Substitutions in a nanobody directed at the lipoprotein GldH

The target was the gliding motility-associated lipoprotein GldH from Bacteroidaceae.

Target sequence: MNKKIYYAIAMTMCCIIISCTTGTVYHHYIPIENKWMKADTFFFVMPDSMETGVYKTKIGVRHTVTYKYKDLWISIGNNENSKTDTVHLELANKRGNWNSNGTASEYYQYETQGPDIYHKQGQDSIIKIWHIMKDASIENITDIGIKIYQ

Starting nanobody, numbered sequentially along the chain: EVQLVESGGGVVQPGGSLRLSCAASGFTVSTSSMYWYRQAAGIERELIAAIVGGGGTVYVDSVKGRFTISRDNSENTMYLQMNSLRAEDTGLYYCARDTRPFVVRSGPSKYLSWGQGTLVTVSS

Backbone model:
């Protein structure tokens, strides 16, 4: 069998597989400079080209090793209605071990499932995220992000 | 040097309209997140509206449906069209710019560059 033909078939199949497994329509992280104040709201603006439909979400954070709690509690809202959802990020277990993954830059990243969202094409869809910890501000959460996919 | 120059403020009756302009120099408005903030007497600056690089917009609930943020990239200028104005809209309106094209947050950031403000007074 011609090796060039075999490699071309393999490359084509790889491209098809990547295309079939990439349902992500939005994936952004916003850096949190210094402290995350309770009044700080982060807005994730979806692109105008996003098709009408129901989408799944994953909520992500990056944090340092010095984050002082095992948990992070956030609220998620949409600008189109008053509904809010609470999301619990369990960053460490009871033993104090991180559930988060270390990165090359000595930060830790954690993702969890967020609420499903509905988007109608032609509407401005904005996801708002803020923390609901008891503290007025929290330290050592360095980024907050959302992945929206089908 | 980054410069932001606001204009278009004035005195208007309740229910009236104004259009604010923010002429920018030293950067391209299309590649930045741009903001309008409002400061009433004795209150901290509050986010009103934002436009991100790529064109998406954010409005706080108190102005949604009444205010429209836009920009003209050929004139390097951002606008705020304010309709159905209310007395509580009175305040100093600031244009601001963030170098990060997809960042929008409600609180002021150290990455913001500010204009000098334009005064809007809504009174009968």
């Amino acid at each position: 069998m011609n090796k060039k033909i075999y490699y071309a078939i393999a490359m084509t199949m790889c491209c098809i597989i990547i295309s079939c497994t990439t349902g992500t329509v939005y994936h952004h992280y916003i850096p949190i400079e210094n402290k995350w104040m309770k009044a700080d709201t982060f807005f994730f603006v979806m692109p105008d080209s996003m098709e009408t439909g129901v989408y799944k979400t994953k909520i992500g954070v990056r944090h340092t090793v010095t984050y002082k709690y095992k948990d992070l509690w956030i609220s998620i809202g949409n600008n189109e209605n008053s509904k809010t959802d609470t999301v619990h990020l369990e960053l460490a277990n009871k033993r104090g071990n991180w559930n988060s993954n270390g990165t090359a830059s000595e930060y830790y990243q954690y993702e969890t499932q967020g609420p499903d969202i509905y988007h109608k094409q032609g509407q401005d869809s904005i996801i708002k995220i803020w923390h609901i910890m008891k503290d007025a501000s929290i330290e050592n959460i360095t980024d907050i992000g959302i992945k929206i996919y089908q | 040097e980054v410069q932001l120059v606001e204009s278009g403020g004035g005195v208007v009756q309740p229910g009236g309209s104004l259009r604010l302009s923010c002429a920018a120099s030293g950067f391209t408005v299309s590649t930045s997140s741009m903001y309008w903030y409002r400061q009433a007497a004795g209150i901290e600056r509050e986010l009103i509206a934002a436009i991100v690089g790529g064109g998406g917009t954010v409005y706080v609930d108190s102005v949604k449906g009444r205010f429209t943020i836009s920009r003209d990239n050929s004139e390097n200028t951002m606008y705020l069209q304010m309709n159905s104005l209310r007395a509580e809209d009175t305040g100093l309106y600031y244009c601001a710019r963030d170098t990060r094209p997809f960042v929008v947050r409600s609180g002021p950031s150290k990455y913001l560059s500010w204009g000098q403000g334009t005064l809007v007074t809504v009174s009968s």

All structures and binding outcomes described here were predicted by computation, and none was measured in an experiment.

The R100P substitution in CDR3 was predicted to impair binding severely. Arg100 had only grazed target residues Pro31 and Glu33, yet with proline the nanobody could not be placed reliably on the target. Such light contacts hardly explain the loss, and proline may instead have restricted the backbone of the loop. The starting sequence remained the working design.

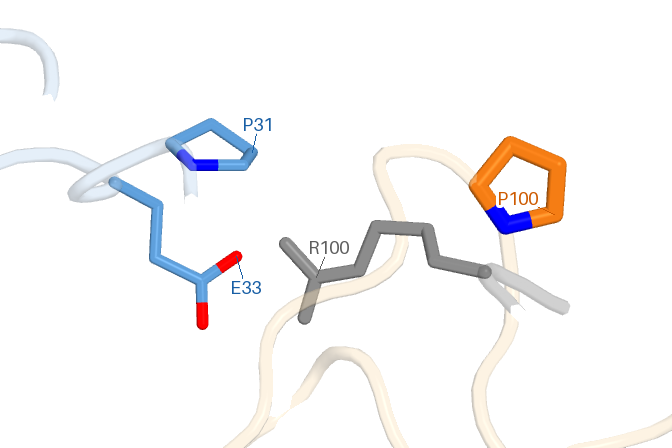
R100P overlaid on the earlier pose near target Pro31 and Glu33, with the old side chain in gray, the new one in orange and target residues in blue. In every panel, a dashed line is a polar contact in that particular model; the description keeps to bonds found in a majority of the models.

A design with S106T, also in CDR3, was predicted to bind worse and was set aside. Ser106 had hydrogen-bonded to the backbone of target Ala39 and Thr41, rested against Thr41 and paired with it backbone to backbone. Thr106 merely brushed Ala39, and the pose shifted. Binder Phe102 and Val103 found new contacts, while Leu47, Thr57 and Val58 lost theirs with target Phe43, Asp124 and Ile126, respectively. Since threonine retains a hydroxyl, its added methyl group was the likely obstacle.

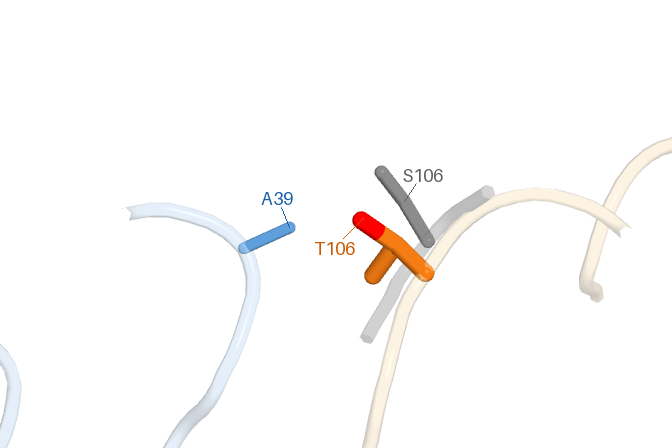
S106T beside target Ala39, with the earlier binder superposed on the new pose.

With S106I at the same site, predicted affinity fell sharply, and no dependable binding mode emerged. Isoleucine cannot make the side-chain hydrogen bonds that serine formed with target Ala39 and Thr41. Like threonine, it also branches next to the backbone, so both results suggested a need for a small, unbranched polar residue. Ser106 was retained.

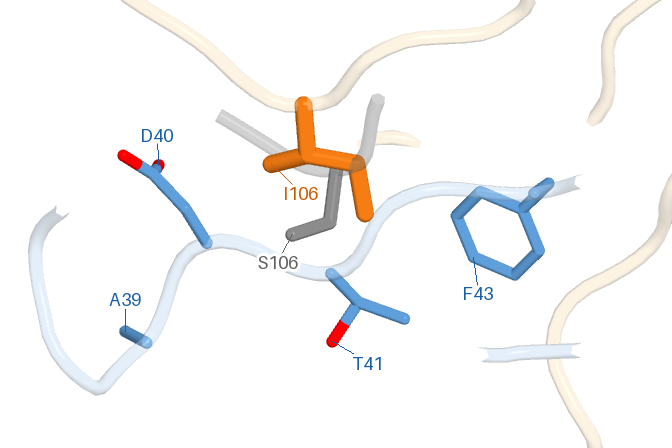
S106I overlaid on the earlier pose, with target Ala39, Asp40, Thr41 and Phe43.

Combining V52M in CDR2 with R100V in CDR3 made the nanobody much less likely to bind, by the model. Val52 had lain against target Val45 and Arg100 had lightly touched Pro31 and Glu33, but the new design had no trustworthy pose for comparison. The longer methionine may have fitted poorly, or valine may have disturbed CDR3. The two effects could not be separated, and neither substitution was kept.

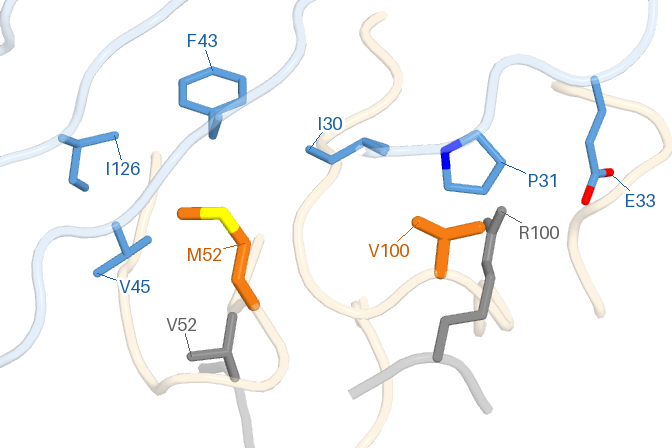
V52M and R100V with target Ile30, Pro31, Glu33, Phe43, Val45 and Ile126.

The pairing of T57Q in CDR2 with R100F in CDR3 was predicted to improve binding and became the working design. Thr57 had hydrogen-bonded to target Asp124, whereas Gln57 only skimmed Asp124 and Ile126. Phe100 replaced the marginal contacts of arginine with packing against target Ile30 and Pro31, a nonpolar surface suited to an aromatic ring.

Elsewhere, the backbone of binder Phe102 gained a hydrogen bond to target Tyr26, and Val103 and Arg105 settled against target Phe44 and Ile30, respectively. Salt bridges from binder Asp61 to target Lys128 and from binder Arg105 to target Asp40 were lost. Better packing plausibly outweighed these losses, although this design alone could not assign the gain to either substitution.

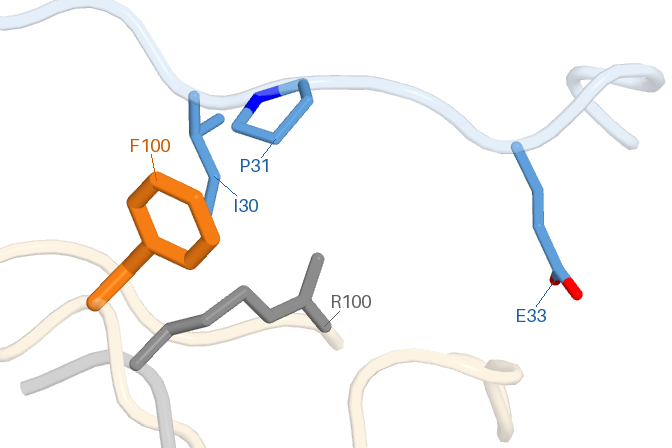
R100F with target Ile30, Pro31 and Glu33.

The CDR3 substitution F102H left predicted affinity essentially unchanged. Like phenylalanine, His102 lay against target His28 and made a backbone hydrogen bond to Tyr26. It added packing with Tyr26 and a main-chain hydrogen bond with target Val45, but these brought no clear advantage. Either flat ring appeared acceptable here, and the working design kept Phe102.

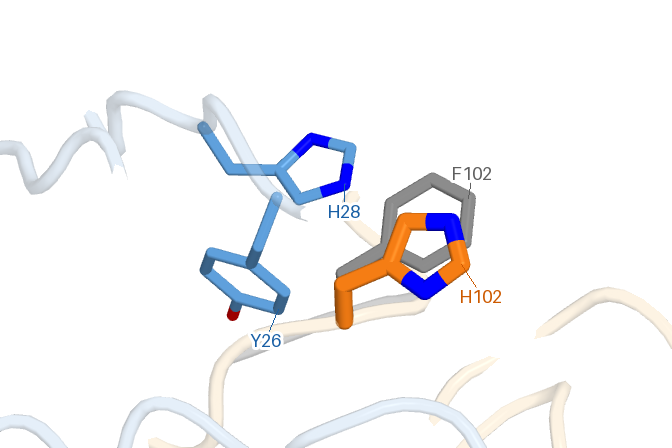
F102H next to target Tyr26 and His28.

R105L, in the middle of CDR3, was predicted to destabilize the complex greatly and was not adopted. In the working design, Arg105 packed against target Ile30 and Phe42 and hydrogen-bonded to the backbone of Pro31. The leucine design could not be positioned with any certainty. Arginine probably suited this site because it combines a long nonpolar stem with a hydrogen-bonding tip, whereas leucine is shorter and has no side-chain donor.

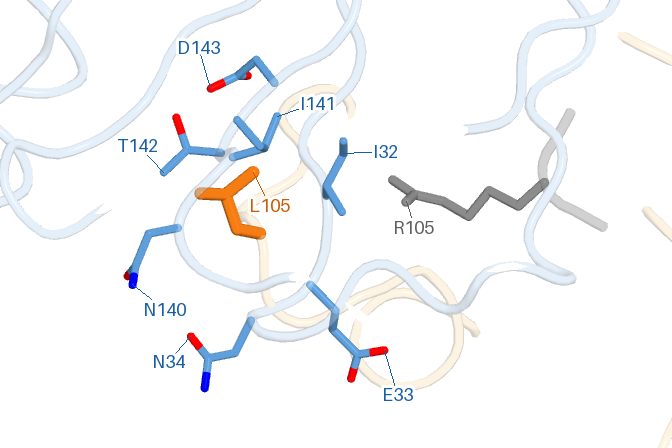
R105L overlaid on the earlier pose, with target residues including Ile32, Glu33, Asn34 and Asp143.

A design carrying the CDR2 reversion Q57T and the CDR3 substitution K110P was predicted to bind worse, and both were discarded. Position 57 touched the target only faintly with either residue. Lys110 had rested against target Glu33 and hydrogen-bonded to it through the backbone, while Pro110 made no lasting contact and the nanobody took up a different pose. Proline lacks a backbone amide hydrogen, which offers a plausible explanation, though its effect was not isolated.

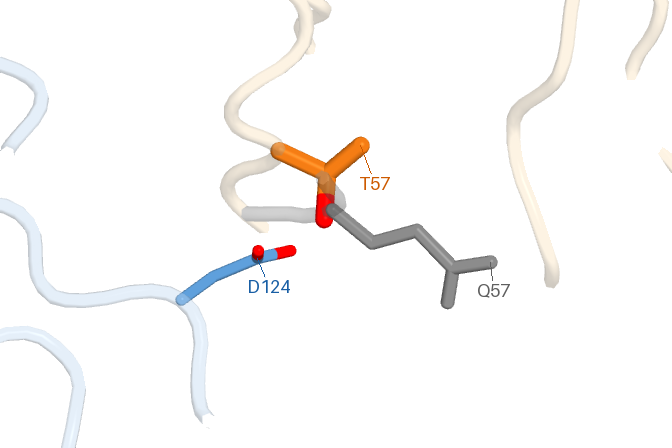
Q57T near target Asp124.

Predicted affinity rose with K110G, which was carried into the working design. Gly110 gave up the packing of lysine against target Glu33 but preserved the backbone hydrogen bond. Together with the proline design, this suggested that the main chain mattered more here than the side chain. Glycine may have let the loop make that bond with less strain, although the contacts alone did not explain the gain.

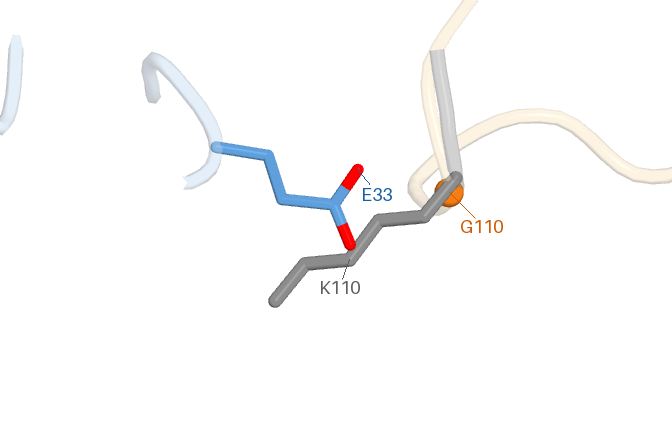
K110G beside target Glu33.

Q57T together with P101G in CDR3 was predicted to impair binding heavily, so the working design stood. Gln57 had just reached target Ile126, Thr57 held no consistent contact, and neither residue at position 101 engaged the target steadily. The neighbouring Phe100, however, lost its packing against target Ile30. Pro101 may have braced this part of the loop in a way that flexible glycine could not, but it was not changed on its own.

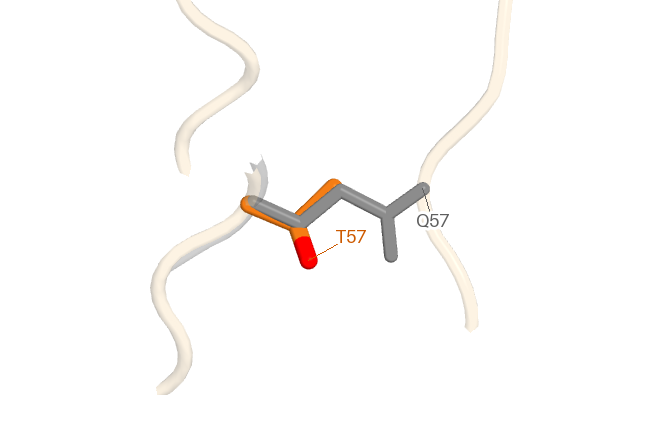
Q57T with the earlier binder superposed on the new pose and no target residue close enough to be drawn.

The adjacent CDR3 substitutions S109L and G110E gave a design that was far less likely to bind, by the model, and neither was retained. Ser109 had made glancing contact with target Glu33, and Gly110 had bonded to it through the backbone. After the change, no credible pose was found. Glu110 could have been repelled by the like charge of Glu33, or leucine could have been too bulky for this part of the loop.

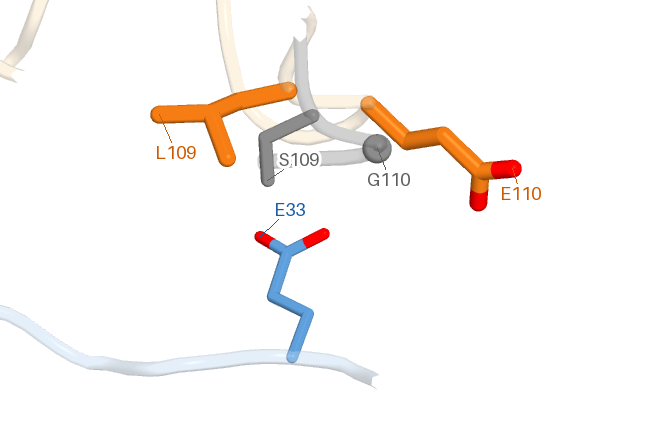
S109L and G110E with target Glu33.

On its own, Q57T was predicted to bind about as well as the working design. Gln57 had grazed target Ile126, and Thr57 grazed both Asp124 and Ile126. Gln57 stayed, but the choice seemed to matter little. By inference, the earlier paired designs involving this position owed their outcomes mainly to R100F, K110P and P101G.

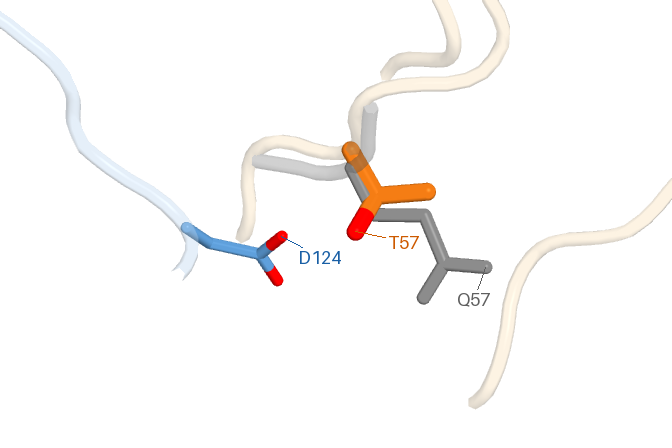
Q57T alongside target Asp124.

S33V, in CDR1 of the nanobody, was predicted to stabilize the complex and entered the working design. Neither Ser33 nor Val33 made persistent contact with the target, so the interface contacts did not account for the result. One possibility is that the more hydrophobic valine improved packing within the nanobody and supported its binding loops.

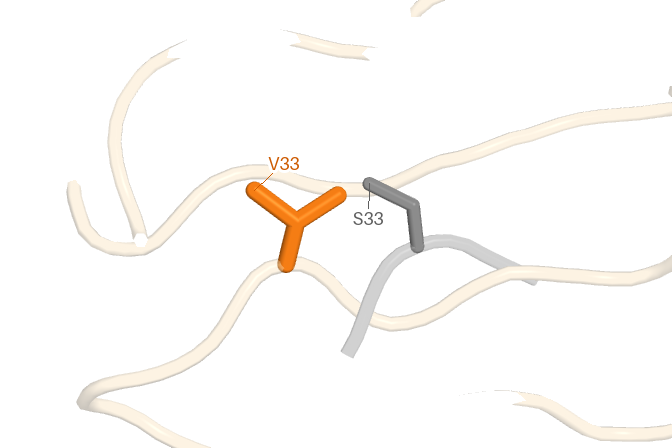
S33V in the nanobody, with no target residue near enough to be shown.

Predicted affinity fell with the CDR3 substitution Y111I, and tyrosine was kept. Tyr111 had packed against target Pro31 and Glu33, whereas Ile111 had no steady partner on the target. The backbone hydrogen bond from binder Gly110 to Glu33 also disappeared. The broad ring probably reached a surface that isoleucine could not, and may have helped to hold the preceding residue in place.

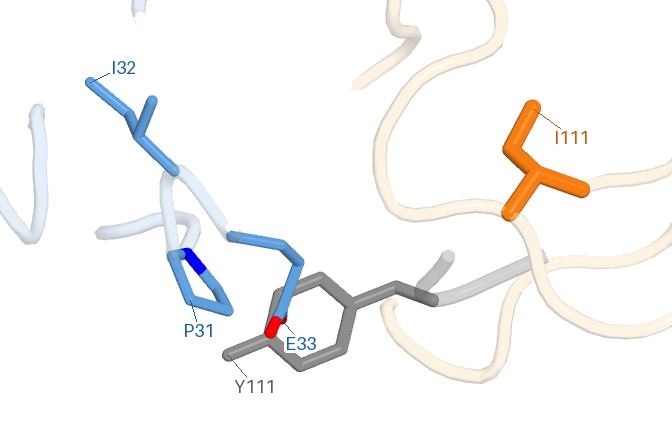
Y111I with target Pro31, Ile32 and Glu33.

A design with S109L alone was predicted to bind much worse and was dropped. The light contact of Ser109 with target Glu33 vanished, and further away binder Leu47 and Ser106 lost their packing against target Phe43 and Thr41, respectively. These remote losses suggested that a small or polar residue at position 109 helped to shape the loop. Leucine might therefore have sufficed for the earlier loss with S109L and G110E, leaving the effect of Glu110 unresolved.

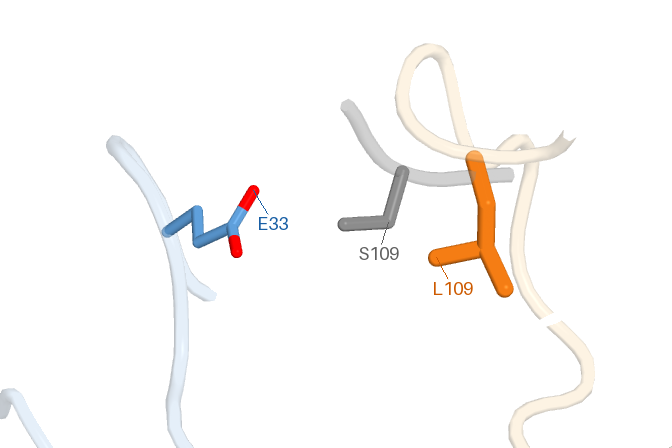
S109L near target Glu33.

The reversion F100R was predicted to destabilize the complex markedly, and Phe100 remained. Its ring had rested on target Pro31, and restoring arginine left the nanobody without a well-defined pose. This single substitution supported the view that phenylalanine had driven the gain seen with T57Q and R100F. The designs with proline or valine here had also fared poorly, which hinted that ring size or shape mattered beyond nonpolar character.

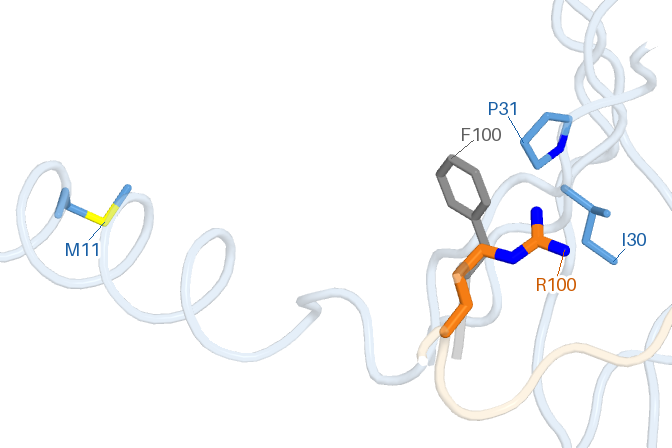
F100R with target Met11, Ile30 and Pro31.

R105L, now in a background containing Val33 and Gly110, again made binding far less likely, by the model, and was rejected. Arg105 had still been packed against target Ile30 and Phe42 and bonded to the backbone of Pro31, and leucine once more yielded no reliable placement. Agreement across two backgrounds strengthened the inference that a shorter, purely nonpolar side chain could not stand in for arginine.

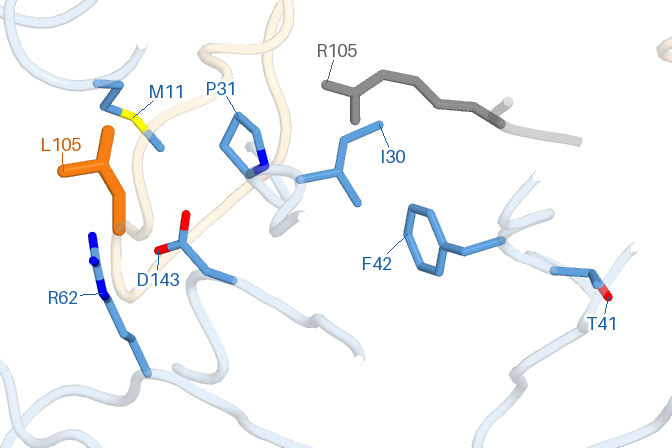
R105L overlaid on the earlier pose, with target residues including Ile30, Pro31, Thr41 and Phe42.

The best design overall carried S33V, T57Q, R100F and K110G. It was predicted to bind far better than the starting nanobody, and its interface was modelled with confidence.

Final sequence: EVQLVESGGGVVQPGGSLRLSCAASGFTVSTSVMYWYRQAAGIERELIAAIVGGGGQVYVDSVKGRFTISRDNSENTMYLQMNSLRAEDTGLYYCARDTFPFVVRSGPSGYLSWGQGTLVTVSS

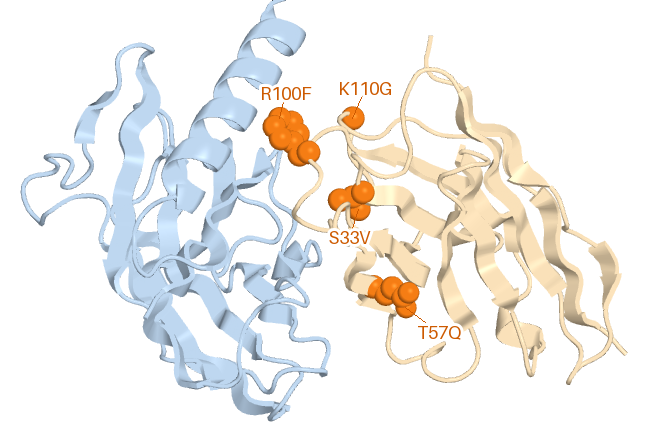
The whole final complex, with the target in pale blue, the nanobody in pale orange and the side chains that differ from the start as orange spheres.

Taken together, the predictions favored a binder whose CDR3 pairs with the target strand containing Thr41 and Phe43 and covers the nonpolar surface around Ile30 and Pro31. Binder Val104 and Ser106 supplied the backbone pairing, and position 106 did best with a small, unbranched hydroxyl side chain. Aromatic rings were preferred at positions 100 and 111, both against target Pro31, while phenylalanine or histidine served at position 102 against target His28. Arg105 combined packing on target Ile30 and Phe42 with a hydrogen bond to the Pro31 backbone, and Gly110 offered its main chain to target Glu33.

Further hydrophobic contacts came from binder Val103 on target Ile30 and Phe44, and from binder Leu47, Val52 and Val58 across target Phe43, Val45 and Ile126, although none of these positions was varied alone. Valine was favored at binder position 33 despite having no steady target contact, and position 57 accepted glutamine or threonine. The predictions argued against branched residues at 106, leucine at 105 or 109, and removal of the rings at 100 or 111. On the weaker evidence of paired substitutions, they also disfavored proline at 110 and glycine at 101.